# Swapping residues in a minibinder against a Clostridiaceae regulator

The target is a predicted transcriptional regulator from Clostridiaceae.

Target sequence: MDDNNCIMIHNGIPYKCSISLALSVIGGKWKPLILWHLKDKVLRFGELKRSLDNITQKILTQQLRELESDGLINRHIYTQIPPKVEYSLTEKGNTVVPILEIISKWGAGYCSSLSVNNSKKL

Starting binder sequence: SEEEEELEELEKRMSPAELERIFRRLRPKGISRARFYRLAAAAFEADEDLSAKEVFDIIEAILNQ

The predicted pose of the binder on its target:
């Protein structure tokens, strides 16, 4: 019980719990989905936007800026005509993918438990 | 003119106010308005959903070459 060096800082905010820190970096509705869609892929802004139901340009821009600032995605700018920007996972960003696989499995199990409970209706 | 045609196409993607804000941020780097419209139009041809930040970043990168 002697973890006396638990203080972690992200964006100037201290955290005492590593789960809270992790959620401050990869949590929320969109960041896990962005990272998931970039698994083994290089995508343009429009492709990401179309993969994410109903995200606005403004929100996607902000999410990508934060993920890039946190070192989880690369932004590649190609200056040859036609110029373009593409996104991919960094080495650090790739370390999140196995975590998302576990989250997905948990979600599927939770969905199945809802179906069982509904069918018993007591 | 080509410049007017490019502006008409660009206004389908981004408001004139946003286009002007991007241009003003890039103007100190020496880009003409005609070149700005041409580069922005080319970027939207590749990806019609680009945000103002992506347009700025792409053109800034071209100008920094």
């Amino acid at each position: 019980m002697d973890d006396n060096n638990c203080i972690m800082i992200h964006n100037g905010i201290p955290y005492k719990c590593s789960i809270s820190l992790a959620l401050s970096v990869i949590g929320g509705k969109w960041k896990p989905l962005i990272l998931w869609h970039l698994k083994d892929k290089v995508l343009r802004f429009g492709e990401l936007k179309r993969s994410l139901d109903n995200i606005t340009q403004k929100i996607l821009t902000q999410q990508l800026r934060e993920l890039e600032s946190d070192g989880l995605i690369n932004r590649h700018i190609y200056t040859q005509i036609p110029p373009k920007v593409e996104y991919s996972l960094t080495e650090k960003g790739n370390t999140v993918v196995p975590i998302l696989e576990i989250i997905s499995k948990w979600g599927a199990g939770y969905c199945s438990s809802l179906s069982v409970n509904n069918s018993k209706k007591l | 003119s080509e410049e007017e045609e490019e502006l008409e196409e660009l206004e389908k993607r981004m408001s004139p106010a946003e286009l002007e804000r991007i241009f003003r941020r890039l103007r100190p780097k020496g880009i003409s308005r005609a070149r700005f419209y041409r580069l922005a139009a080319a970027a939207f041809e590749a990806d019609e959903d680009l945000s103002a930040k992506e347009v700025f970043d792409i053109i800034e990168a071209i100008l920094n070459q």

Every structure and outcome here reflects how a prediction model sees the interface, and none comes from a lab measurement.

## 1. I62T

The first candidate, I62T, scores far below the starting design, which remains the reference. I62, on the binder's fourth helix, rests against the target's loop residues T79 and P83. Threonine keeps the branched shape but is smaller and carries a hydroxyl, which probably suits this nonpolar contact poorly. The model cannot place the candidate reliably, so its new contacts are unknown.

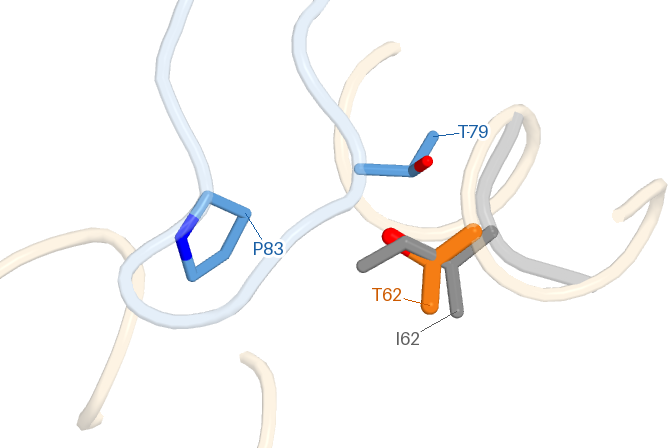
I62T laid onto the earlier design's pose near target T79 and P83, with the old side chain gray, the new one orange and target residues blue. In every panel, a dashed line is a polar contact in that particular model; some don't hold up in repeat predictions, and the text doesn't count them.

## 2. A42L, S51N and E54Q

Together, A42L, S51N and E54Q put the candidate far below the reference. In the reference, binder A42 only grazes target P82 and P83, while S51 hydrogen bonds to target T61. Binder E54 lies against target F45 and V85 and hydrogen bonds to Y87. No dependable pose emerges, and the loss cannot be assigned to any one swap.

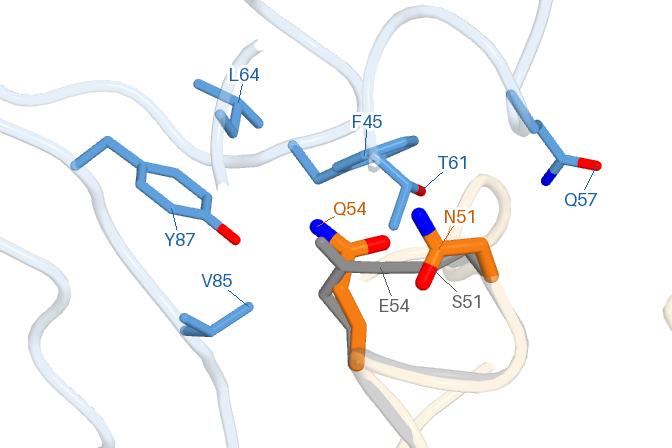
E54Q and S51N laid onto the earlier design's pose, with target F45, Q57, T61, L64, V85 and Y87.

## 3. E54M

Predicted affinity decreases with E54M, and the swap is dropped. Methionine might seem a natural partner for target F45 and V85, though it cannot reproduce glutamate's hydrogen bond to Y87. Its long, flexible chain may simply fit this spot poorly, but the pose is too uncertain to tell.

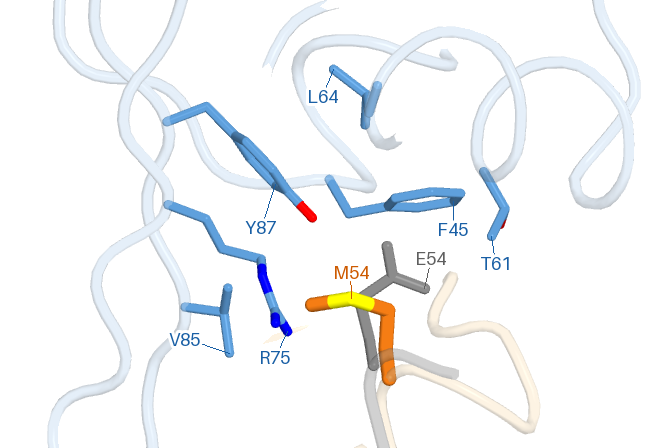
E54M with target F45, T61, L64, R75, V85 and Y87.

## 4. D49E, E54M and Q65D

This candidate combines D49E, E54M and Q65D, and it scores below the reference. Binder loop residue D49 normally forms a salt bridge with target R50 and touches G46 and K49, while the terminal Q65 hydrogen bonds to target T79. The swaps lengthen the first side chain and make the second shorter and charged. With no trustworthy pose, and E54M already unfavorable alone, little can be said about either.

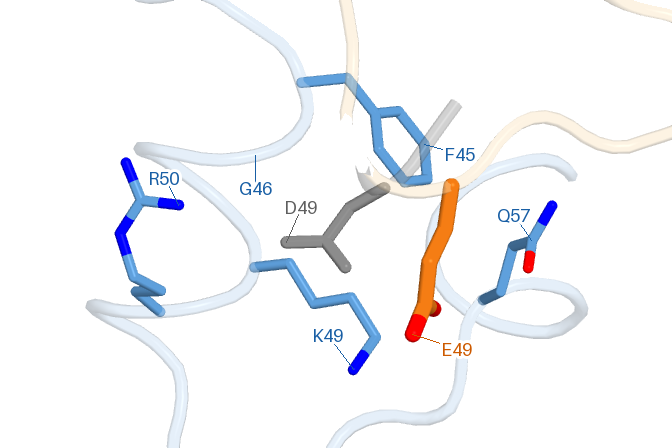
D49E with target F45, G46, K49, R50 and Q57.

## 5. K53E

With K53E, predicted affinity increases, and the candidate becomes the reference. K53, on the binder's fourth helix, touches target T61 but also puts a positive charge near target R75. Glutamate keeps the T61 contact and removes that repulsion, which is the likely benefit. Elsewhere, binder E54 gains a hydrogen bond to T61, and binder A46 loses its contact with target P82.

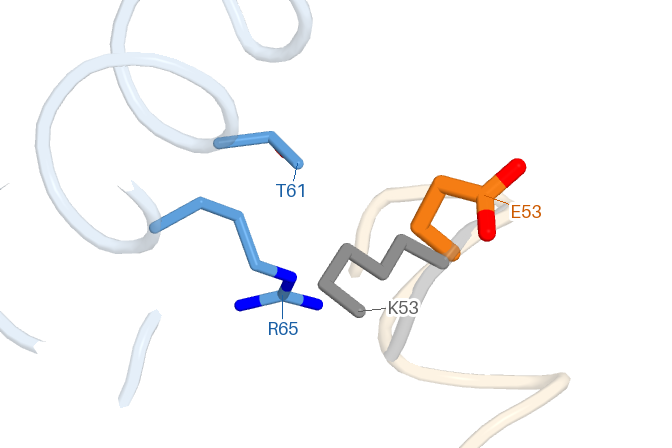
K53E with target T61 and R65.

## 6. A46V

A46V scores above the reference and is carried forward. Alanine here, on the binder's third helix, offers only a backbone hydrogen bond to target R44. Valine's extra methyl groups reach target R44, P82 and K84, and binder D47 also settles against R44. A modestly larger side chain seems to fill space between the proline ring and the aliphatic stems of the two basic residues.

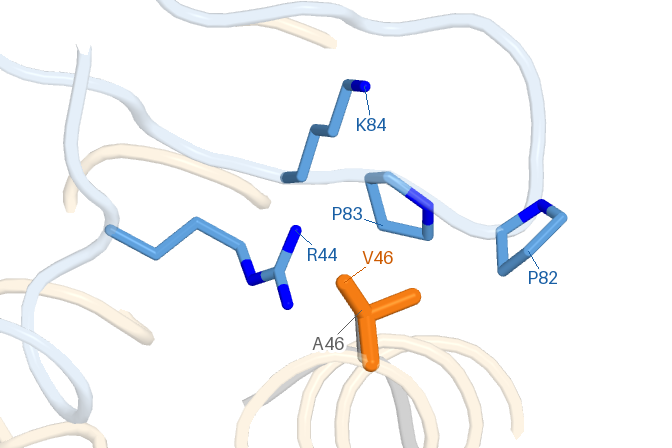
A46V with target R44, P82, P83 and K84.

## 7. I62V

I62V leaves predicted affinity about the same, so isoleucine stays. Valine still covers target T79 and P83, although binder V46 loses its packing against target R44. Valine is close to threonine in size and shape, so the first candidate's drop probably owes more to the hydroxyl than to the shorter side chain, allowing for the changed reference.

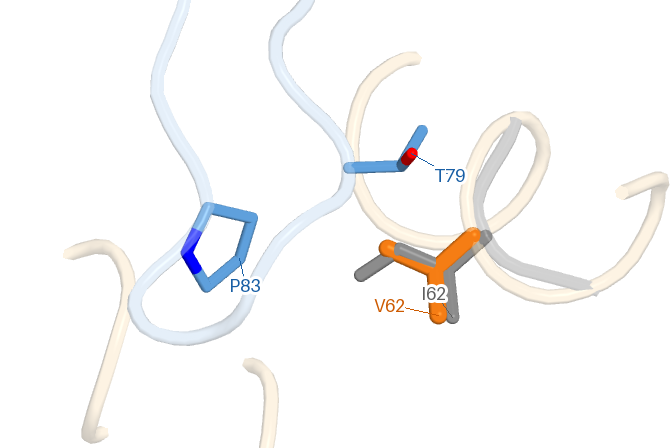
I62V with target T79 and P83.

## 8. S51P

The S51P candidate scores above the reference and replaces it. Serine, in the binder loop just before the fourth helix, touches target F45 and hydrogen bonds to T61. Proline gives up that bond and lies against F45 and Q57. Binder E54 meanwhile leaves F45 and gains a salt bridge with target R75. The benefit could come from a stiffer loop or from this rearrangement, in which case it may depend on the neighboring residues.

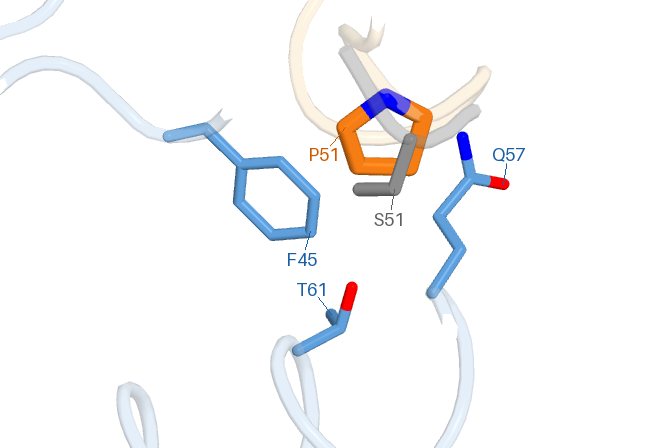
S51P with target F45, Q57 and T61.

## 9. A61Y

Predicted affinity decreases sharply with A61Y, which is not kept. Alanine, on the binder's fourth helix, just brushes target I77 and T79. Tyrosine presses against both, but binder Q65 loses its hydrogen bond to T79. The ring may be too bulky to let the end of the helix sit properly, despite the added contact.

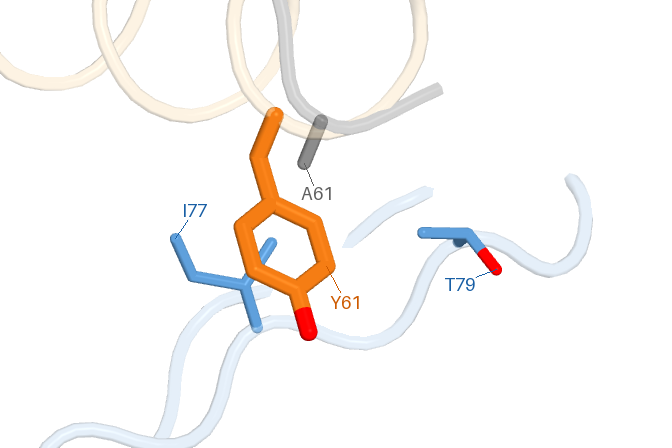
A61Y with target I77 and T79.

## 10. V46N, P51S and F56H

Combining V46N, P51S and F56H gives a candidate roughly level with the reference, which stays in place. Binder N46 keeps the backbone bond to target R44 and the packing on P82 and K84. It trades side-chain contact with R44 for hydrogen bonds to the backbone of P82 and P83.

Binder S51 regains its bond to target T61, E54 returns to target F45, and D47 slips off R44. Binder position 56 has no lasting target contact with either residue. Asparagine appears workable at 46, though gains and losses among the swaps could be cancelling.

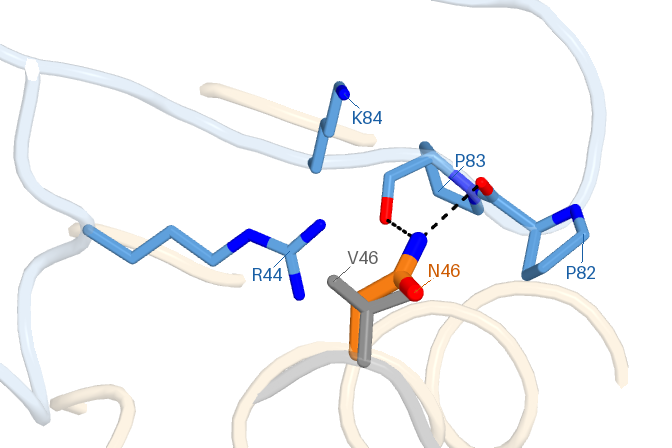
V46N with target R44, P82, P83 and K84.

## 11. V46R, P51L and E53D

With V46R, P51L and E53D, the candidate scores far below the reference and has no reliable pose. Arginine at binder position 46 would bring positive charge to target R44 and K84, a plausible source of repulsion. Leucine replaces the rigid proline beside target F45 and Q57, and aspartate shortens a side chain that only skims target R65. Any of them could contribute, and none is kept.

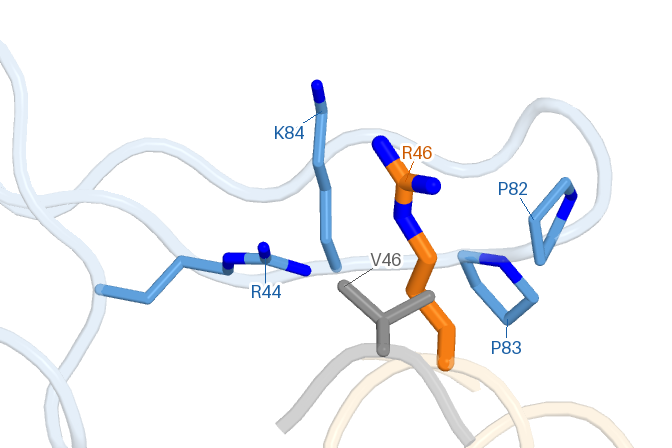
V46R with target R44, P82, P83 and K84.

## 12. V46L

V46L makes no real difference to predicted affinity, and valine is retained. Leucine preserves the backbone bond to target R44 and the contacts with P82 and K84, though it no longer packs against R44. The site seems to accept more than one medium-sized side chain.

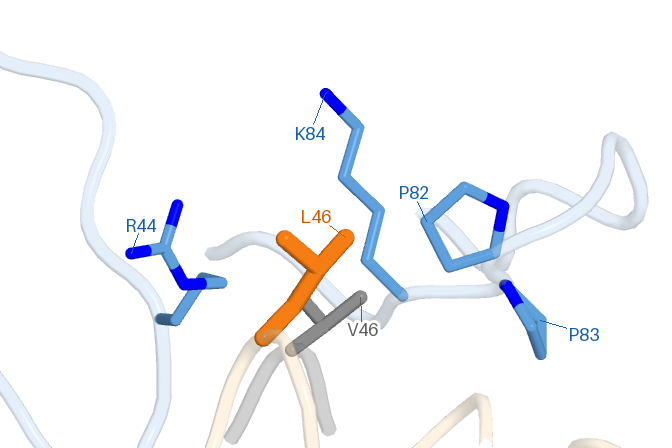
V46L with target R44, P82, P83 and K84.

## 13. E11Q, P16A and E54I

Predicted affinity increases when E11Q, P16A and E54I are made together, and all three enter the reference. Positions 11 and 16, on the binder's first and second helices, make no persistent target contact before or after. Binder E54 gives up salt bridges with target R65 and R75 and a hydrogen bond to Y87, while isoleucine packs against F45 and V85.

A compact, branched side chain may fit that hydrophobic patch better than methionine does, and it avoids the cost of stripping water from a charge. E54I is thus the likeliest contributor, but it is not tested alone, and the other swaps could act through the binder's fold. The methionine candidates also come from an earlier reference.

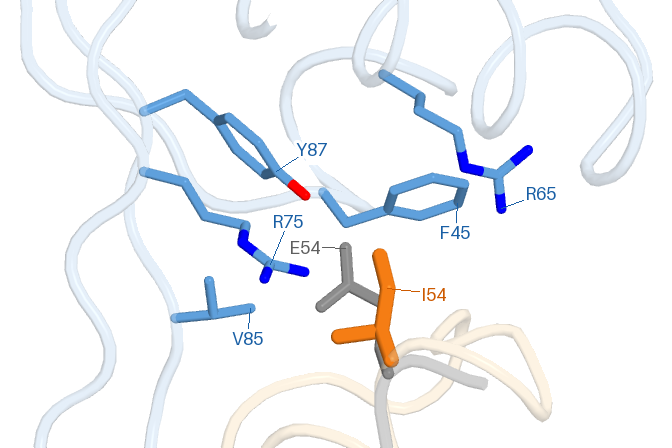
E54I with target F45, R65, R75, V85 and Y87.

## 14. D47E

D47E scores below the reference and is set aside. Aspartate in this binder loop rests on target R44 and hydrogen bonds to the backbone of both F45 and G46. Glutamate forms salt bridges with target R44 and R50 but keeps only the G46 backbone bond.

Binder V46 also loses its backbone bond to R44. Binder D49 leaves target G46 and R50, picking up a salt bridge with K49 and a hydrogen bond to Q57. One extra methylene apparently disturbs a closely fitted network, and the new charge pairs do not compensate.

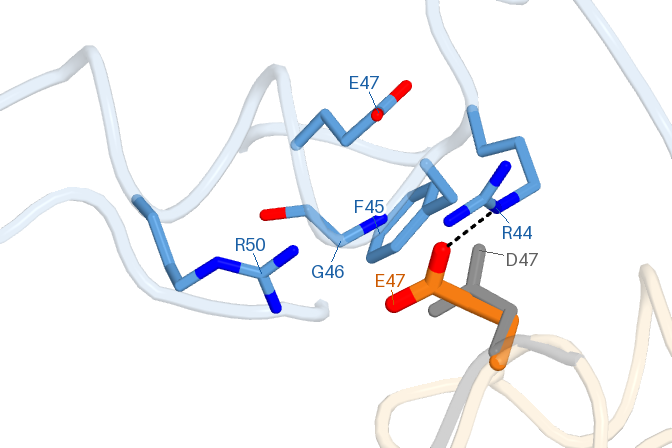
D47E with target R44, F45, G46, E47 and R50.

## 15. V46Y

Predicted affinity decreases with V46Y, so the reference stands. Tyrosine keeps the backbone bond to target R44, lies along R44 and K84, and reaches E86 with a hydrogen bond. However, it loses target P82, which valine, leucine and asparagine all touch. The large ring may overshoot the part of the site that matters most.

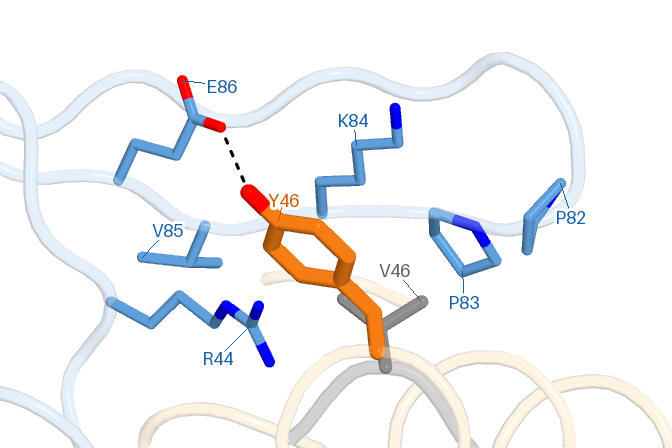
V46Y with target R44, P82, P83, K84, V85 and E86.

## 16. A43M

The A43M candidate scores below the reference and goes no further. Alanine, on the binder's third helix, makes only glancing contact with target P83, whereas methionine packs against it. Binder D49 also gains contact with target K49, and binder I58 with target I77 and K84. These added contacts do not explain the decrease.

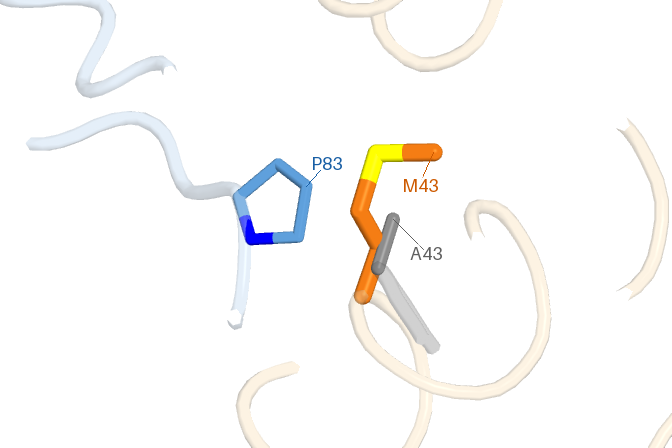
A43M with target P83.

## 17. P51S

On its own, P51S scores about level with the reference, and proline stays. Serine keeps contact with target Q57 and trades packing on F45 for a hydrogen bond to T61. Binder D57 gains a salt bridge with target R65. Proline's earlier advantage seems to depend on context, perhaps because isoleucine at binder position 54 now covers F45.

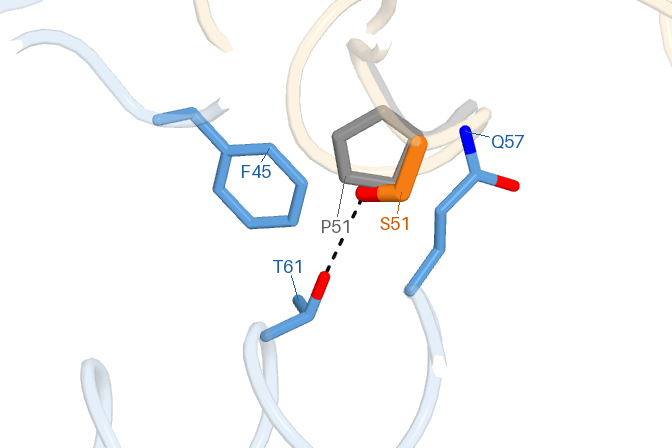
P51S with target F45, Q57 and T61.

## The best design

The best design is candidate 13, carrying E11Q, P16A, A46V, S51P, K53E and E54I. It scores far above the starting design, and its interface is predicted with confidence.

Final binder sequence: SEEEEELEELQKRMSAAELERIFRRLRPKGISRARFYRLAAAAFEVDEDLPAEIVFDIIEAILNQ

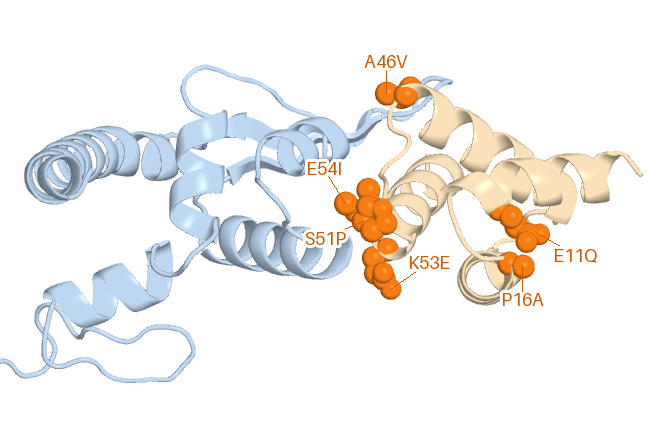
The whole final complex, with the target pale blue, the binder pale orange and side chains that differ from the start shown as orange spheres.

## What this target wants from a binder

The predictions favor a nonpolar face on the binder's fourth helix. I54 meets target F45 and V85, I58 meets P83 and V85, and isoleucine or valine at 62 covers T79 and P83. Beside that face, they favor acidic residues toward the target's arginines: binder D57 pairs with R75, and glutamate is preferred to lysine at 53. Binder Q65 finishes this stretch with a hydrogen bond to target T79.

In the preceding binder loop, the short D47 is favored, bonding to the backbone of target F45 and G46. Binder D49 pairs with target R50, and the backbones of D49 and L50 bond to target Q57. Either proline or serine serves at 51 in the final context. Binder position 46 prefers a medium side chain that reaches target P82 and K84, such as valine, leucine or possibly asparagine.

The predictions disfavor threonine at binder position 62, methionine at 54, glutamate at 47 and positive charge near target R75, with weaker evidence against arginine at 46. They also discourage tyrosine at 46 or 61 and methionine at 43, where extra bulk makes new contacts yet lowers predicted affinity.